The target was an aspartate/glutamate/uridylate kinase domain-containing protein from Planctomycetia.

Target sequence: MIVVKVGGSLFDHPQLGPGLRAYLASLAPEKLLLVPGGGDVVEAIRKLDAIHSLGEEVCHWLALQGMAVAGEFLKQLISLHCPEIATCGLDLEGLPHSWNVTSDSIAARIAVIHKAERLVLLKSVDVPAGTSWATAATNGWVDPHFPAVVEGSAFAIEVVNFRRLLDELIIRAGEQDTRQ

Starting minibinder: SMAKAFLKRLLQNLLRSGAFDEIKLYKIDKNGNKTEVDIEEEIEFDDDYSYYLIAEGGDKTLEVEVKR

Computed backbone of the complex, before any changes:
């Protein structure tokens, strides 16, 4: 199994749908589980917390709702042959209810629980080869809790600047579409 | 480049899966001239070329171009 986290910063890229379909095809025949990033919905929740002092417990549950909305968006965008997307049961044992935990840590925890062979983070940033997870967290390339989740893990971890990949590609896919 | 490595992996998986009836790869020089690449041999991607993959079968097509 490969756990693939789709970073919320990718959601505004016009080639995300066809690009993601082609990328997931490049991982075949491995079993896939997608994890949605929170994107702008989670940033809106942070702003409301700053205004109303909602607290980290309330914000944790609101952020999980935001990830569920993002998951439905990705399901509609990928459409045909969409792999399973994690949209419920995201309140995982072993993760603190904290702003230090985002979809990166959630995806990593899912990979631990499912004994995945590989975790792929599709993001909009470059992480240089050989960068420690502690350094990546300090630089904001992964969330602050991510290094603790992956410590001692047996699975391979890849961070892909997927925005740059999509910018380097021109992708067209034609099918007999009968869904409408 | 990352895009060329991705294209190589995609090609290998499309060939293995048999999802398409015909798969072709072209390299494109700076003047726009296309030359078909032999996909049955080991492919060495050249940074001086762009690459164009086309896969066709039944009622579906997939076209992926890697920019220079």

All structures and binding outcomes here came from computed predictions, with nothing measured.

The first round tried E65Y+K67L, which was predicted to leave affinity about steady. Both positions kept their backbone hydrogen bonds and contact with the target's Ile170, although Leu67 gave up the lysine's bond to the backbone of target Asp167. Main-chain pairing can survive very different side chains, which may explain the tolerance. The starting design remained the incumbent.

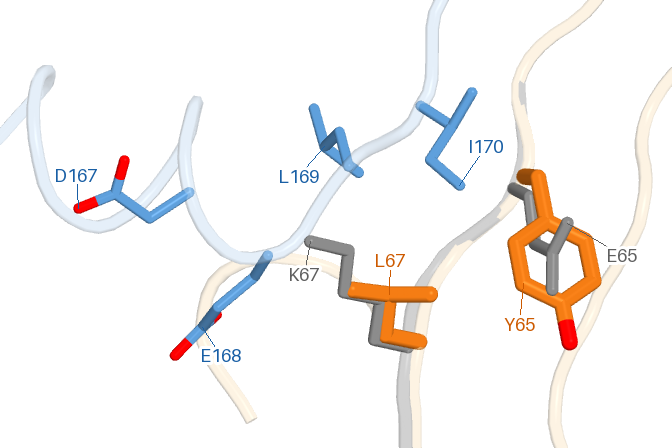
E65Y+K67L beside target Asp167 to Ile170, with old side chains gray, new ones orange and target residues blue. Here and below, any dashes link polar atoms that lie close in one sampled model; the discussion ignores those that don't recur across predictions.

Applied to this binder, G58E+V66A was predicted to benefit binding, and both mutations were kept. Loop position 58 had no lasting target contact before or after. Val66 had rested against the target's Leu169, which alanine only grazed, but binder Ala3 now reached that leucine and hydrogen-bonded through its backbone to target Glu168. Binder Leu62 also met target Ala22. The smaller side chain may have let the binder settle differently, though neither mutation was tested alone.

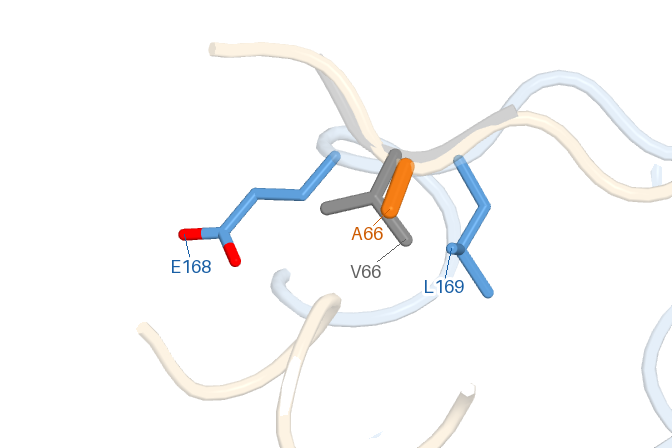
V66A beside target Glu168 and Leu169.

D59E+K67R probably weakened binding, according to the prediction, and was discarded. Glu59 kept the backbone bond to target Gln176, and Arg67 kept the lysine's hydrogen bonds while losing its packing against target Glu168. Binder Leu10 and Leu62 both left target Ala22, suggesting that these conservative swaps loosened packing elsewhere.

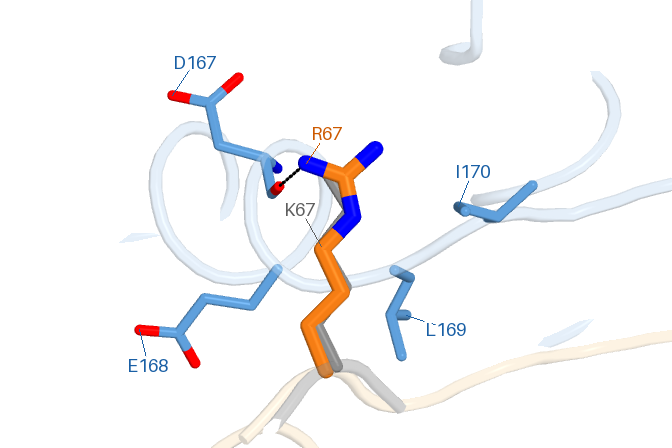
K67R beside target Asp167 to Ile170.

With M2Q+V64D, predicted affinity fell sharply. Met2, on the binder's first helix, had touched target Leu165, and Val64, on its fourth strand, had lain against target Leu169 and Ile171. The variant could not be placed reliably, so its contacts were unknown. Burying aspartate among hydrophobic side chains is costly, a plausible but unisolated cause.

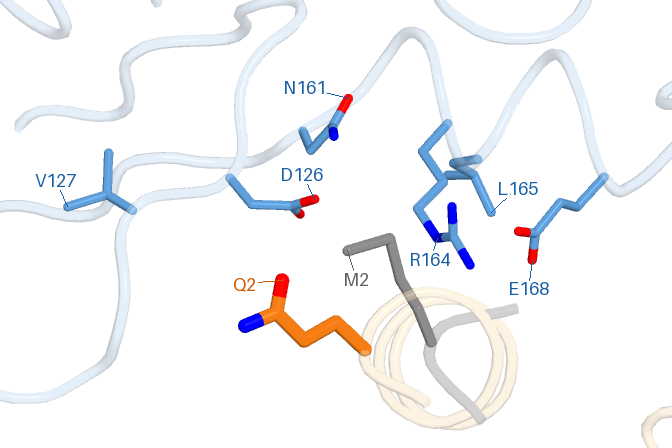
M2Q near target Asn161, Arg164, Leu165 and Glu168.

Applied to the incumbent, F6V+E63I was predicted to be strongly detrimental. The binder's helical Phe6 had spanned target Ala22, Tyr23, Leu165 and Leu169, whereas valine reached only Tyr23 and Leu165. Ile63 preserved the backbone bond to target Arg172 and added packing there. The likelier problem was therefore a hydrophobic site left underfilled by the missing ring.

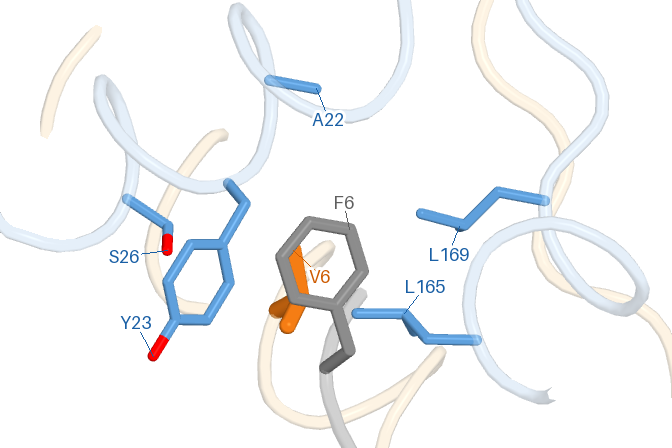
F6V among target Ala22, Tyr23, Ser26, Leu165 and Leu169.

S17T probably improved binding, the model indicated, and it was carried forward. Ser17, on the first helix, had made no consistent contact, and threonine merely brushed target Ala28 and Pro29. However, binder Asn13 gained hydrogen bonds to the backbone of target Ala25 and Ala28. The extra methyl group may have helped indirectly by adjusting how the helix sat.

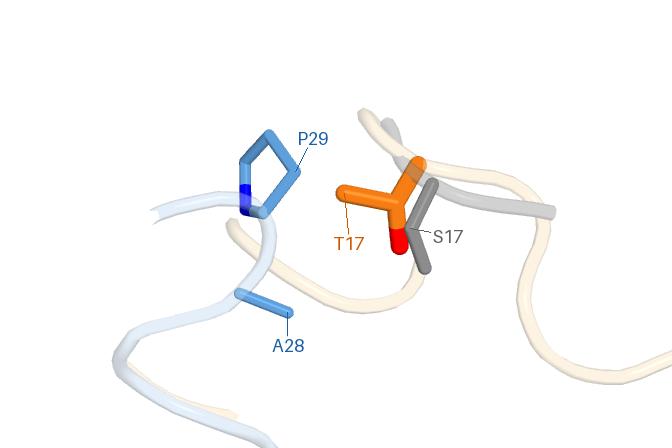
S17T beside target Ala28 and Pro29.

When the binder carried L10E+E63H, its computed affinity dropped steeply. Leu10 had leaned from the helix onto target Ala25 and Ser26, while glutamate made only glancing contact with Ala22 and Ser26. Binder Asn13 also lost its bond to target Ala28. Since His63 kept the backbone pairing with target Arg172, suspicion fell mainly on replacing a nonpolar packing residue with a charge.

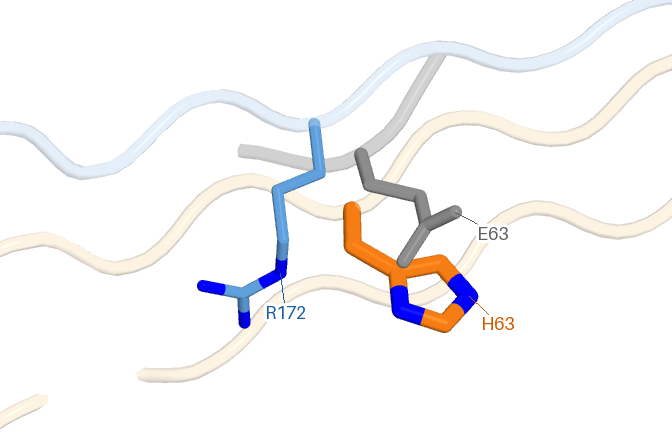
E63H beside target Arg172.

R9I+N13L was predicted to be very detrimental to binding. Binder Arg9 had only skimmed target Tyr23 and Ser26, but Asn13 had hydrogen-bonded to the backbone of target Ala25 and Ala28. No dependable complex emerged for the variant. Leucine resembles asparagine in size yet has no side-chain hydrogen bond donor, so losing that anchor was a reasonable explanation.

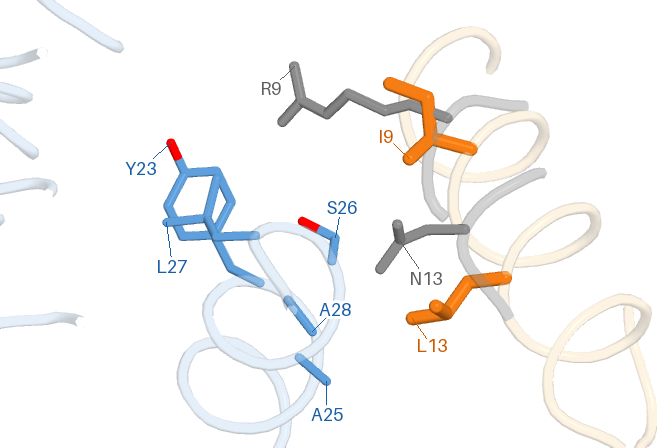
R9I+N13L near target Tyr23 and Ala25 to Ala28.

A19Q+E65R probably strengthened binding in the model, and the pair joined the incumbent. Ala19, in a binder loop, had lacked a stable contact, whereas glutamine touched target Ala25 and hydrogen-bonded to its backbone. Arg65 repeated the glutamate's backbone bond and packing with target Ile170. The new contacts pointed to position 19, although the charge reversal at 65 could have contributed.

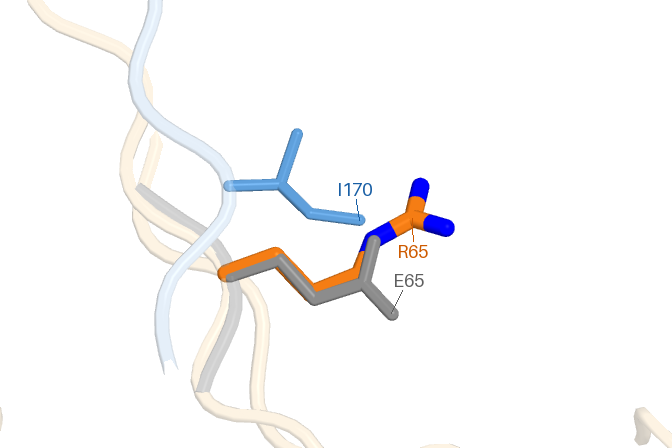
E65R beside target Ile170.

With R16A+L62A, expected affinity fell a long way. Binder Arg16 had lightly touched target Ala28 and Pro29, and Leu62 had extended from the strand to target Ala22. The variant's placement was too uncertain to interpret. Trimming the leucine could have left a gap, but a role for the arginine could not be excluded.

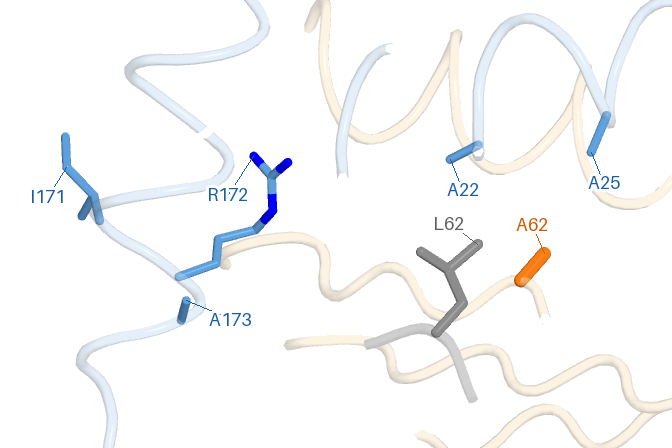
L62A near target Ala22, Ala25 and Ile171 to Ala173.

Applied next, A3Y+K67Q was predicted to harm binding and was set aside. Tyr3 kept the backbone bond to target Glu168 and contact with Leu169, but lost alanine's packing against Glu168. Gln67 lost the bond to target Asp167 while gaining contact with Leu169. A bulky ring may have fitted poorly at the start of the helix, though the contacts did not settle the cause.

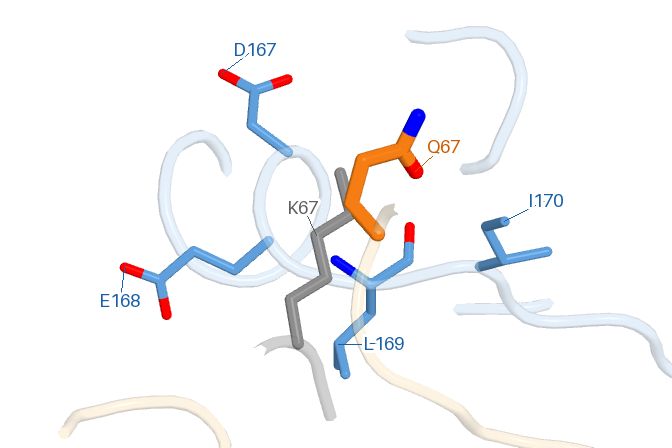
K67Q beside target Asp167 to Ile170, with the old binder laid onto the new pose.

Q19M+R65I probably made little difference to predicted binding, so the incumbent stayed. Met19 still touched target Ala25 without glutamine's hydrogen bond, and Ile65 matched arginine's contacts with target Ile170. This suggested that reaching Ala25 mattered more than bonding to it, and that position 65 did not need a positive charge.

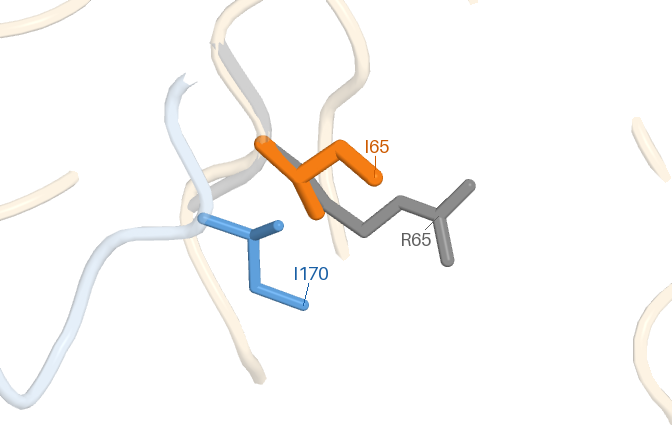
R65I beside target Ile170.

When the binder carried M2E+T61F, modelled affinity held roughly steady, and neither mutation was adopted. Glu2 exchanged methionine's packing against target Asn161, Arg164 and Leu165 for a salt bridge to Arg164. Phe61 lost threonine's side-chain bond to target Gly174, kept the backbone pairing, and spread across target Arg172 to Glu175 and Arg179. Gains and losses may have cancelled.

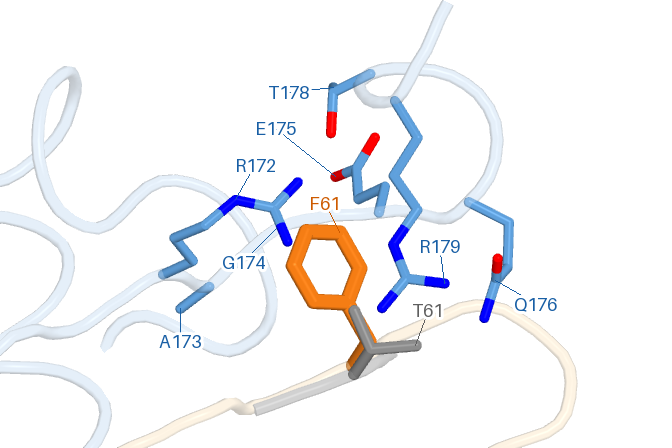
T61F beside target Arg172 to Gln176, Thr178 and Arg179.

N13Y+K67G was predicted to be highly detrimental. Binder Asn13 had been bonding to the backbone of target Ala25, Ser26 and Ala28, whereas tyrosine simply lay against the two alanines. Gly67 retained only the backbone bond to target Glu168, losing the lysine's packing and its bond to Asp167. Both sites gave up interactions, so either could have driven the decline.

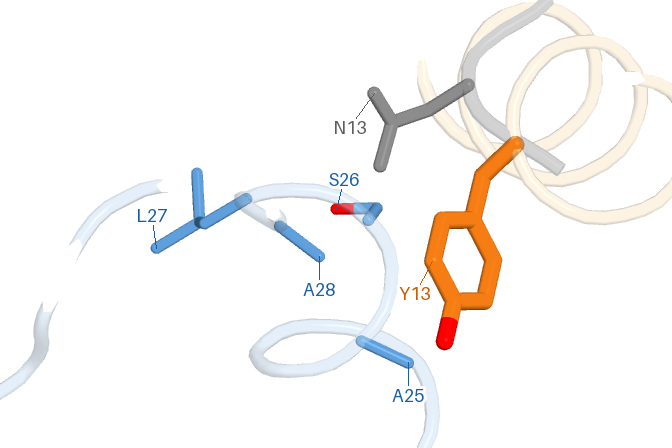
N13Y beside target Ala25 to Ala28.

N13L+L62R probably impaired binding severely, by the prediction, and yielded no trustworthy arrangement of the complex. It removed the asparagine's hydrogen-bonding amide and put a charge where leucine had met target Ala22. Every replacement of binder Asn13 or Leu62 had fared badly in the models, though always alongside another mutation.

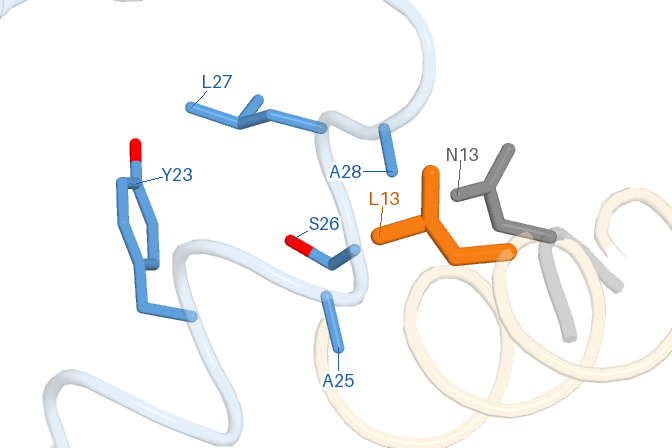
N13L near target Tyr23 and Ala25 to Ala28, with the variant laid onto the earlier design's pose.

With K67M alone, computed affinity stayed about level, and lysine was retained. Methionine kept the backbone bond to target Glu168 and packed against Glu168 and Ile170, but lost the bond to Asp167. That bond and the positive charge thus appeared dispensable when a long side chain preserved the packing.

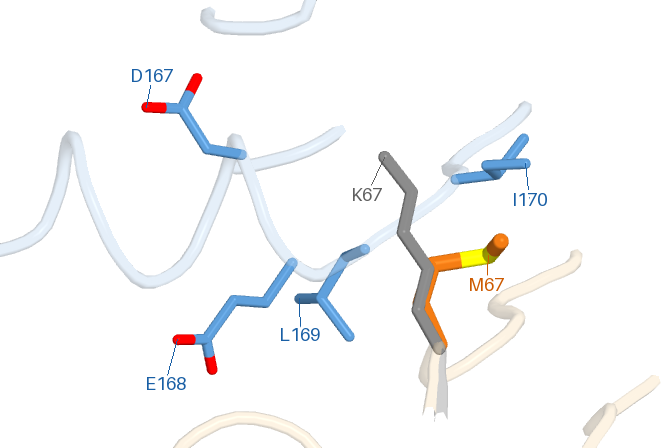
K67M beside target Asp167 to Ile170.

Applied alone, E63R was predicted to be roughly neutral for binding and was not adopted. Glutamate and arginine both met target Arg172 through the backbone only. Tolerance of this charge reversal supported the earlier suspicion that the losses with E63I and E63H came mainly from their partner mutations.

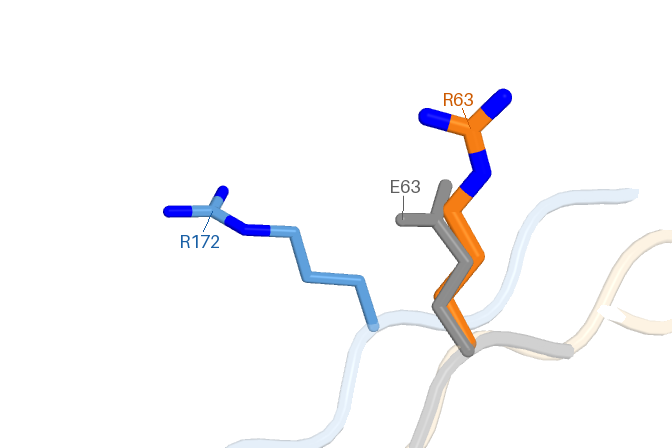
E63R beside target Arg172.

The best design overall carried S17T+A19Q+G58E+E65R+V66A. It had a confidently modelled interface and was predicted to bind far better than the start.

Final sequence: SMAKAFLKRLLQNLLRTGQFDEIKLYKIDKNGNKTEVDIEEEIEFDDDYSYYLIAEGEDKTLEVRAKR

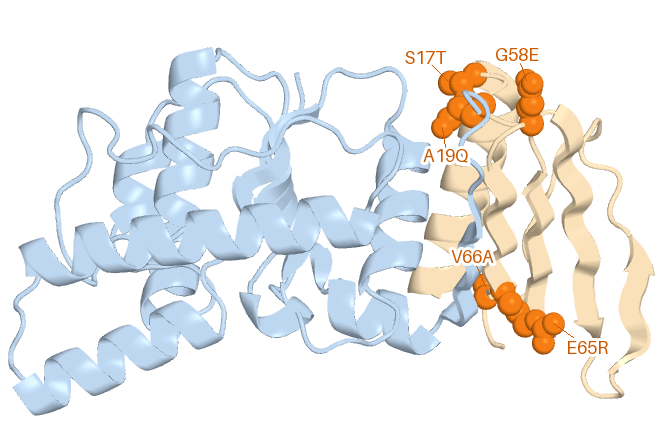
The final complex, with the target pale blue, the binder pale orange and side chains that differ from the start as orange spheres.

The predictions favored a binder that paired its backbone along the target from Glu168 to Gln176 while laying a helix across the region from Ala22 to Ala28. Hydrophobic side chains appeared to carry the packing: a large ring at binder position 6, leucines at 10 and 62, and valine at 64 against target Leu169 and Ile171. Asparagine at 13 supplied hydrogen bonds to the target backbone. The favored design also had threonine at 17, a side chain at 19 long enough to reach target Ala25, and small residues at 3 and 66.

Binder positions 63 and 65 tolerated either charge, and 67 accepted lysine, leucine or methionine. The models argued against shrinking Phe6 or Leu62, placing charges at 10, 62 or 64, and replacing Asn13 with a hydrophobic or aromatic residue, although each of those warnings rested on paired mutations.